How does a binder grip a surface where charged side chains crowd around scattered hydrophobic spots? Lipoprotein LppJ from Mycobacteriaceae poses this problem, with arginines and acidic residues lying among the nonpolar groups of its strands and loops. Every structure and effect described here comes from computation, and none has been confirmed by experiment.

The target sequence: MTSAPPPPPGWELEPLIPTSQQQAQDTVIGYLTRTVEALPAGTRLDATRYRVGNGNRSCDDLPTGSDKPEMMFTDVRQVLLPEGADAAGVISEVGDIWRSWGWHVFERDDFPRPNQFGYGPDGYRLQIESSTPPGHPPTISGISPCFPGSVASDDVAVPTVIPST

The starting nanobody: EVQLVESGGGVVQPGGSLRLSCAASGFSISNAVMYWYRQAAGIERELIASINEGGRTQYVDSVKGRFTISRDNSENTMYLQMNSLRAEDTGLYYCAALRFDVRTYPYFEYWGQGTLVTVSS

Co-folded model of the target and the binder:
């Protein structure tokens, strides 16, 4: 059973449903890039640990026989901070960055680790949380809205590290 | 309640084989990316193998060709077949899952308790 809190009162969602795989991926990667650009210089978002776990996921358990299921694009990364940076403070800082975009951002009190959940007015979602075990880099992710499987593709590359070298 | 329970660990000689199991309950692994990690004494956990919902796999170089990750969605169980075991493979082996929840937020991360593999002559 999932235990995520309900959306806060007044949050208005007008999703921008991706019309192509490229659009879904570019938008997610764009939000992650914008996030890391606001963090201390030298910070990187590295997908290496999660590579095979990233990509499109079905929004449905049982697709209809004539149509591909709706898909969402997901991208999960480690937040690699430069030497000497305050890893404990980065999660709160990321939440503030997303609030500055006008996103709806909250911390889940029932989650056992420091976290921030960001909900965009366009239906995109971002999440950051501290990793297990303690001392490992935080984990950040970006998720597109569900979009038609008919325009989904597995062959559109994303960078392994943001920012790219 | 979500649980991941590893089993199949034990003592084996170099060159031997073991098959680890990761039984999931409280969710269907058909909608999750499944991972094996290992932890040697004094070392941080390291990812060694992963398998996504569609069966696509990844391995670190040190186990490639010797270990095979697989899933059996009908038994809600993931496996790690370990062949040609070496002393450096000794450690606690943990399974983990990333389960995505479209409705509420992007993912839940779950971990098992670990199963011990000892490779010694």
């Amino acid at each position: 059973m999932t235990s995520a809190p309900p959306p806060p009162p007044g949050w208005e969602l007008e999703p921008l449903i991706p019309t192509s795989q490229q659009q879904a991926q570019d938008t997610v990667i764009g939000y992650l890039t914008r996030t890391v650009e606001a963090l201390p210089a030298g910070t990187r978002l590295d997908a290496t640990r999660y590579r095979v776990g990233n990509g499109n996921r079905s929004c449905d358990d049982l697709p209809t026989g004539s149509d591909k299921p709706e898909m969402m694009f997901t991208d999960v990364r480690q937040v690699l901070l430069p030497e000497g940076a305050d890893a404990a403070g980065v999660i709160s800082e990321v939440g503030d960055i997303w609030r500055s975009w006008g996103w709806h951002v909250f911390e889940r009190d029932d989650f056992p680790r420091p976290n921030q959940f960001g909900y965009g007015p366009d239906g995109y979602r971002l999440q950051i949380e501290s990793s297990t075990p303690p001392g490992h880099p935080p984990t950040i992710s970006g998720i597109s809205p569900c979009f038609p499987g008919s325009v989904a593709s597995d062959d559109v590359a994303v960078p392994t590290v943001i920012p790219s070298t | 309640e979500v649980q991941l329970v590893e089993s199949g660990g034990g003592v084996v000689q170099p060159g031997g084989s073991l098959r680890l199991s990761c039984a999931a309950s409280g969710f269907s692994i058909s909608n999750a990316v499944m991972y094996w990690y290992r932890q040697a004494a004094g070392i941080e956990r390291e990812l060694i193998a992963s398998i996504n919902e569609g069966g696509r796999t990844q391995y670190v170089d040190s186990v490639k060709g010797r270990f095979t990750i697989s899933r059996d969605n009908s038994e809600n169980t993931m496996y790690l077949q370990m062949n040609s075991l070496r002393a450096e493979d000794t450690g606690l082996y943990y399974c983990a899952a990333l389960r995505f929840d479209v409705r509420t937020y992007p993912y839940f991360e779950y971990w098992g308790q670990g199963t011990l593999v000892t490779v010694s002559s």

Numbering runs sequentially along each chain, not by an antibody scheme. Each design is made from and compared with the best so far, called the parent.

In the binder's CDR3 loop, V102 rests against target C59 and M72. What does V to K at position 102 do?

Result: Predicted binding is about the same, and the parent stays. The lysine keeps the contact with target C59 and trades M72 for a salt bridge to D61, so gain and loss may cancel.

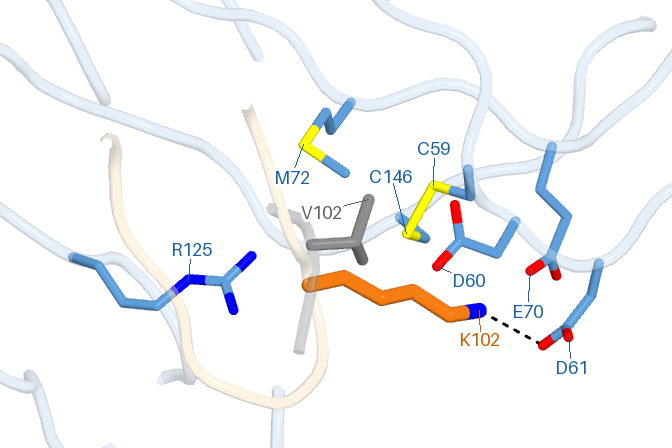
V to K at position 102 near target C59, D61 and M72, with the old side chain gray, the new one orange and target residues blue. Here and below, any dashes link polar atoms that lie close in one sampled model; the discussion ignores those that don't recur across predictions.

Binder Y107 lies across target V76, Q127, E129 and S141, hydrogen bonding to E129. Binder E109 pairs with target R113 but sits near the like charge of E129. What follows from Y to S at position 107 with E to Y at position 109?

Result: Predicted binding is weaker, and both mutations are dropped. The design cannot be placed reliably, so lost packing or a lost salt bridge is only a possible cause.

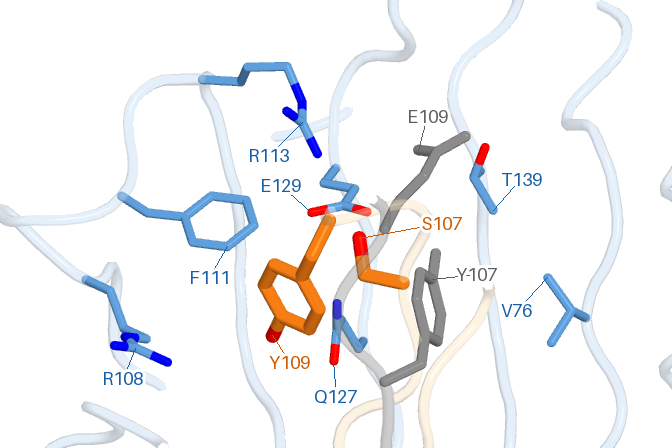
Y to S at position 107 and E to Y at position 109, laid onto the parent's pose near target V76, R113 and E129.

The ring of binder F100, in CDR3, lies against target R57 and T74. How does F to D at position 100 fare beside that arginine?

Result: The modelled interface deteriorates sharply, and no dependable pose emerges. Aspartate could in principle pair with arginine, but it probably cannot replace the ring's broad packing surface.

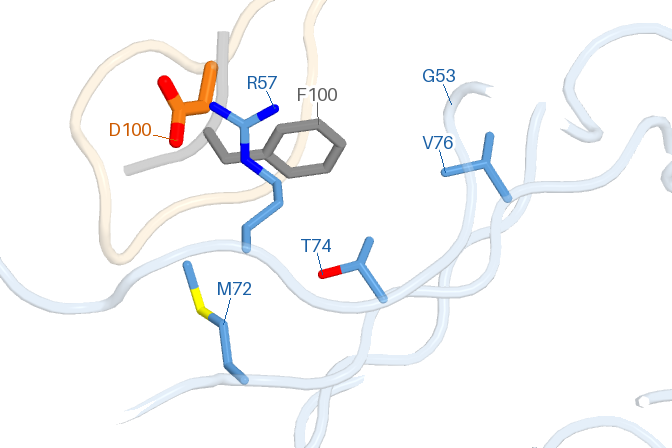
F to D at position 100, with target R57, M72 and T74.

Binder T104 only grazes target T2, A4 and Y119. What if T to I at position 104 accompanies F to D at position 100?

Result: This design is also predicted to bind far more weakly than the parent, and its placement is uncertain. The isoleucine evidently does not make up for the change at position 100.

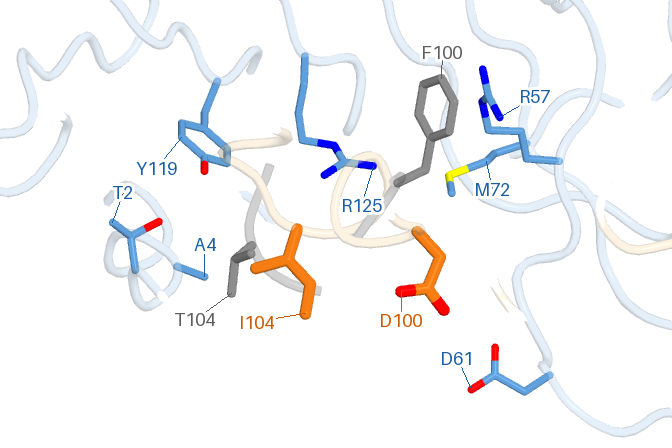
T to I at position 104 and F to D at position 100, with target T2, A4, R57 and Y119.

In CDR2, binder N52 touches target V52 and hydrogen bonds to its backbone, while binder L98 in CDR3 meets target Y50. What comes of N to P at position 52 with L to Y at position 98?

Result: The pair is predicted to impair binding severely, leaving no trustworthy pose. Proline lacks asparagine's hydrogen bonding amide and tyrosine may crowd the interface, but their effects cannot be separated.

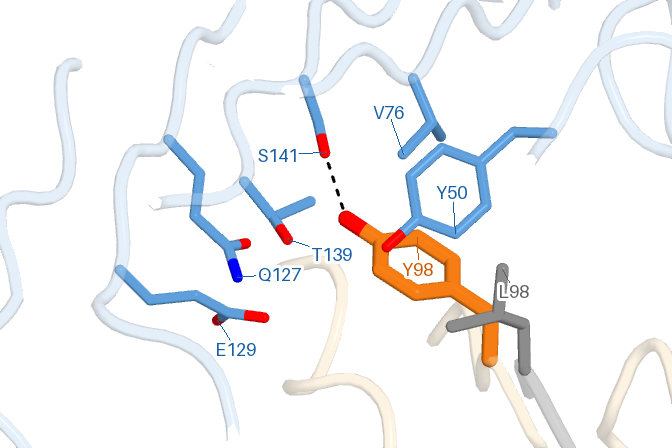
L to Y at position 98, with target Y50, V76 and E129.

Binder E53 in CDR2 forms a salt bridge with target R57, and binder T104 has only its glancing contacts. How do E to Q at position 53 and T to V at position 104 compare with the parent?

Result: Together they are expected to hurt. The new contacts are too uncertain to read, though removing the charge opposite target R57 is a plausible cost.

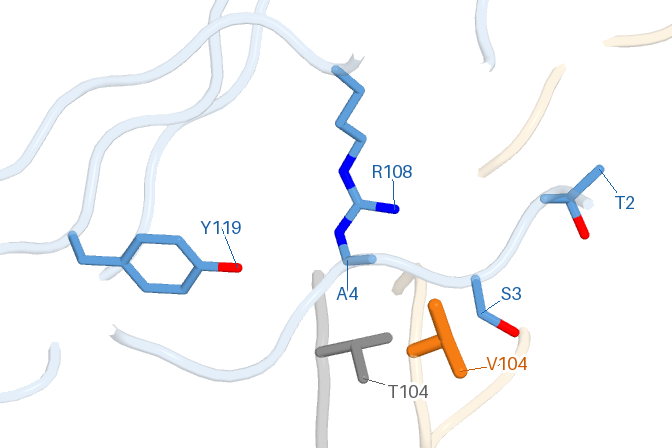
T to V at position 104, with target T2, A4 and Y119.

Binder E53 and F100 both engage target R57, and F100 also reaches T74. What happens with E to D at position 53 and F to I at position 100?

Result: The modelled interface deteriorates. The aspartate keeps the salt bridge, and the isoleucine touches target R57 but no longer T74. The shorter reach of either side chain may be responsible.

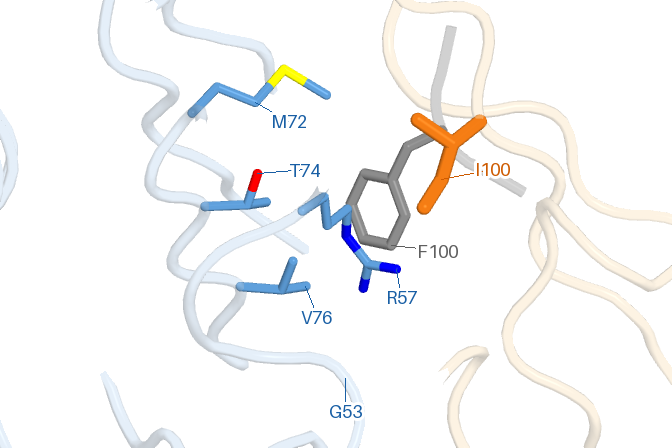
F to I at position 100, with target R57, M72 and T74.

Binder N52 holds the backbone of target V52, and binder P106 sits on target Q127 and I143. What is the effect of N to L at position 52 with P to A at position 106?

Result: Predicted binding is weaker. The leucine touches target V52 without the hydrogen bond, the pose shifts, and the alanine lands on target F111 and F117. New contacts elsewhere, including a salt bridge from binder R56 to target D154, apparently fail to offset the lost bond or a looser loop.

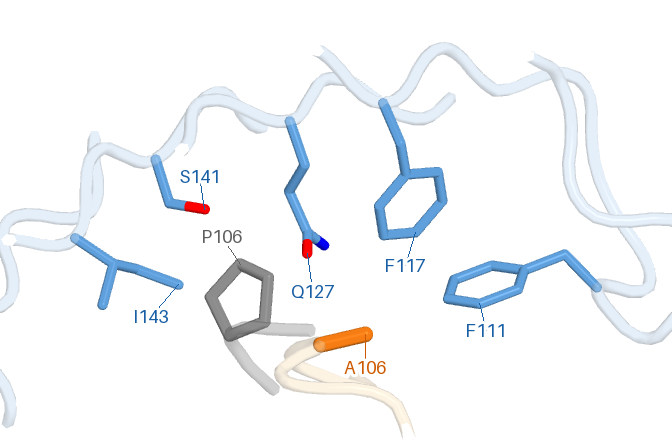
P to A at position 106, with target F111, F117, Q127 and I143.

Binder F108, in CDR3, scarcely reaches target R108. What does adding a hydroxyl, through F to Y at position 108, change?

Result: Predicted binding holds level, so the starting design remains the parent. The tyrosine meets target T2, S3 and F111 and hydrogen bonds to the S3 backbone. Binder Y107 loses contact with target Q127, which may offset this.

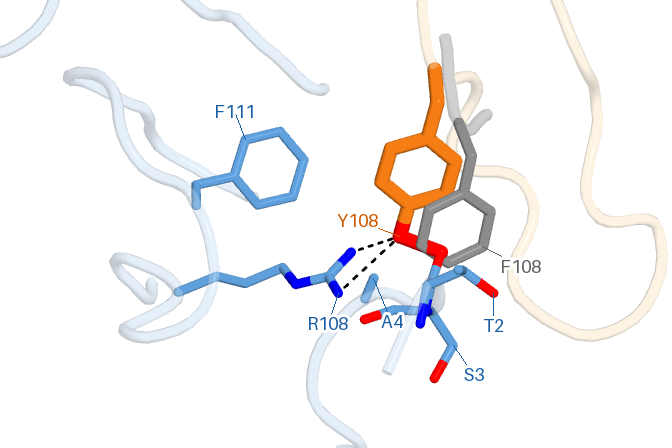
F to Y at position 108, with target T2, S3, R108 and F111.

Binder Q58 in CDR2 touches target V52, while binder Y107 spans the target's strands and bonds to E129. What do Q to W at position 58 and Y to I at position 107 bring?

Result: The modelled interface improves greatly, and this design becomes the parent. The tryptophan lies against target R51, as binder L47 now does, and binder Y35 gains a hydrogen bond to the backbone of target Y50. The isoleucine keeps target V76 and gives up the E129 bond. An indole suits arginine and a branched hydrocarbon suits valine, so either mutation could contribute.

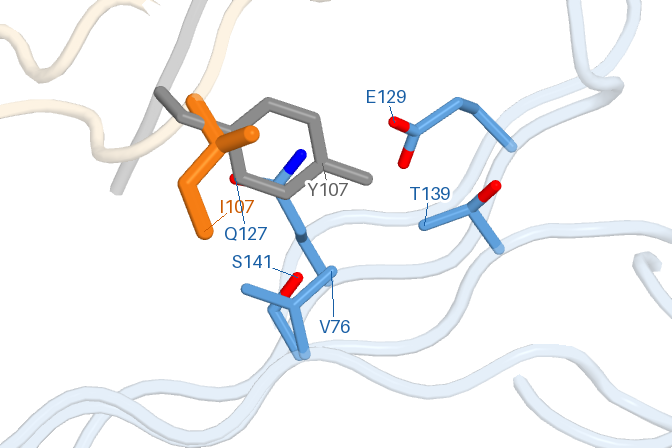
Y to I at position 107, with target V76, Q127 and E129.

In CDR1, binder V33 sits against target G53. With W58 and I107 in place, how does V to A at position 33 fare?

Result: The design is predicted to bind more tightly, and A33 is carried forward. The alanine only brushes target G53 and R57, and some contacts elsewhere disappear, but binder N52 regains its hydrogen bond to the backbone of target V52, absent in the parent. The smaller residue may let the neighbouring loop settle.

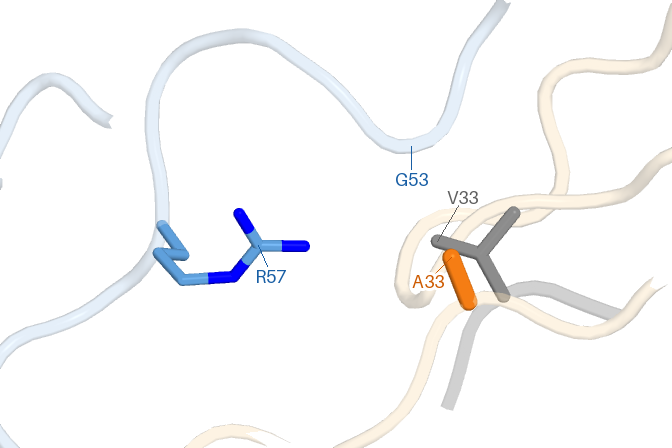
V to A at position 33, with target G53 and R57.

Binder N52 bonds to the backbone of target V52, and binder F100 now covers target R57, M72 and T74. What about N to V at position 52 with F to W at position 100?

Result: Predicted binding is much weaker. The tryptophan keeps the same partners, but the new valine loses the hydrogen bond and nearly all contact. Binder I107 also lets go of target Q127 and I143, which it holds in the parent. Position 52 is a likely culprit, although the larger ring may share the blame.

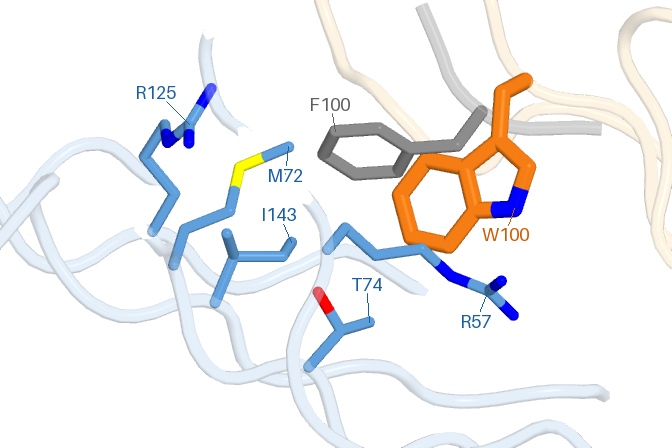
F to W at position 100, with target R57, M72 and T74.

Binder Y35 in CDR1 leans on target Y50 and bonds to its backbone, while binder Y105 rests on target R125. Where do Y to W at position 35 and Y to R at position 105 lead?

Result: The pair is predicted to impair binding. The tryptophan bonds to the backbone of target R49 and Y50, and the new arginine has a backbone hydrogen bond to target R125 in place of packing. Binder N52 loses its hydrogen bond, and that loss or the like charges near R125 may explain the decline.

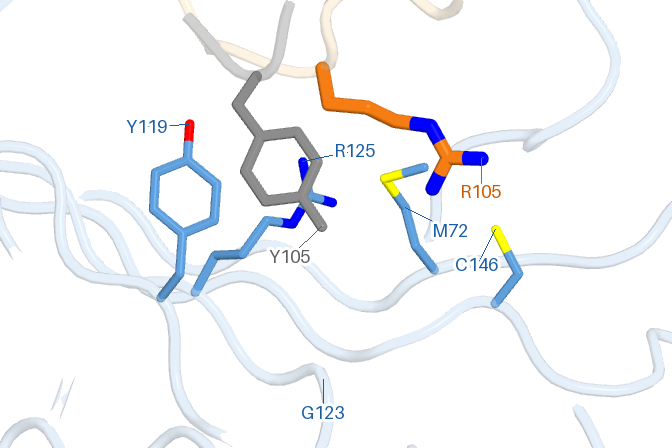
Y to R at position 105, with target M72, Y119 and R125.

Binder R56 in CDR2 touches target V52, and binder T104 now touches target S3 and makes a backbone hydrogen bond to target R108. What follows from R to F at position 56 with T to Y at position 104?

Result: Predicted binding is essentially unchanged, and the parent stays. In a shifted pose, the phenylalanine hardly meets the target, while the tyrosine lies on target C59 and M72 and bonds to the C59 backbone. Binder I107 loses target Q127 and I143, so the design seems to exchange contacts of similar worth.

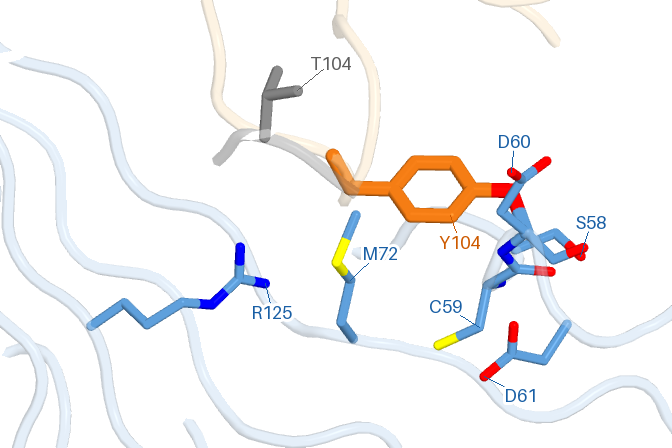
T to Y at position 104 near target C59, D61 and M72, with the old binder laid onto the new pose.

Binder V102 contacts target M72, and binder Y105 contacts target R125. What does trimming both do, with V to A at position 102 and Y to F at position 105?

Result: The design is predicted to bind about as well as the parent, and neither mutation is kept. The alanine touches target C59, and the phenylalanine nestles among target residues including F117, Y119, R125 and I143. The contacts do not explain why this wider packing brings no gain.

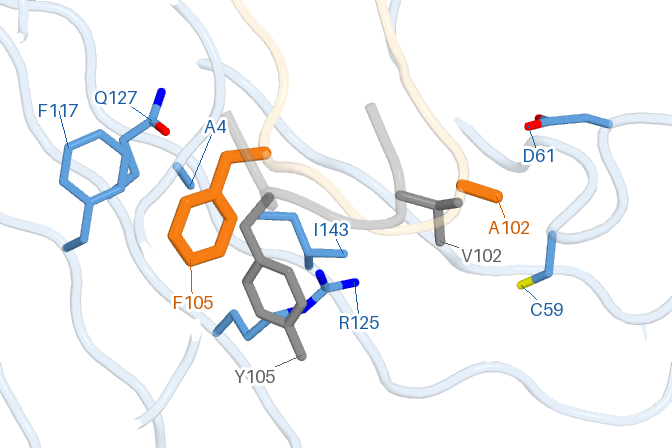
Y to F at position 105 and V to A at position 102, with target C59, F117, R125 and I143.

Binder R99 in CDR3 has no steady partner on the target, while binder V102 rests on target M72. How does R to Y at position 99 work out with V to K at position 102?

Result: Predicted binding is stronger, and both mutations are kept. The tyrosine makes no lasting target contact. The lysine hydrogen bonds to the backbone of target S58 and D60 and lies against D61, while binder Y105 picks up target M72. Lysine suits this acidic loop, yet alone it made no difference in the starting design, so the gain may depend on Y99 or on the mutations kept since.

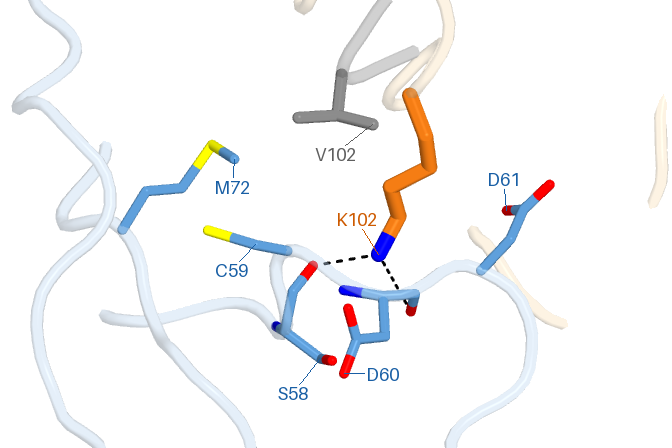
V to K at position 102, with target S58, D60 and D61.

The best design overall carries A33, W58, Y99, K102 and I107. It is predicted to bind far more tightly than the start, and its interface is modelled with confidence.

Its sequence: EVQLVESGGGVVQPGGSLRLSCAASGFSISNAAMYWYRQAAGIERELIASINEGGRTWYVDSVKGRFTISRDNSENTMYLQMNSLRAEDTGLYYCAALYFDKRTYPIFEYWGQGTLVTVSS

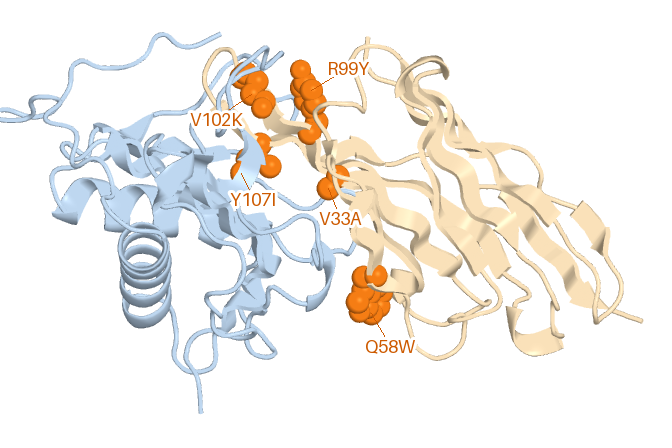
The whole final complex, with the target pale blue, the binder pale orange and the side chains that differ from the start as orange spheres.

Against this target, the predictions favor aromatic faces on the arginines: binder F100 on target R57, with acidic E53 alongside, and binder W58 on target R51. They also favor polar side chains that reach the target's backbone, namely binder Y35, N52 and, in the final setting, K102 at the acidic loop. A small residue suits binder position 33, while binder L98, P106 and I107 supply compact nonpolar packing around target Y50, V76, F117 and I143. W58 and I107 are supported only as a pair, as are Y99 and K102.

The clearest thing to avoid is aspartate in place of binder F100. Every design that replaces binder N52, E53 or F100 has weaker predicted binding, though nearly all carry a second mutation. Extra contacts from binder positions 104, 105 or 108 do not assure a gain, so the predictions favor mutations that leave the existing backbone bonds and packing intact.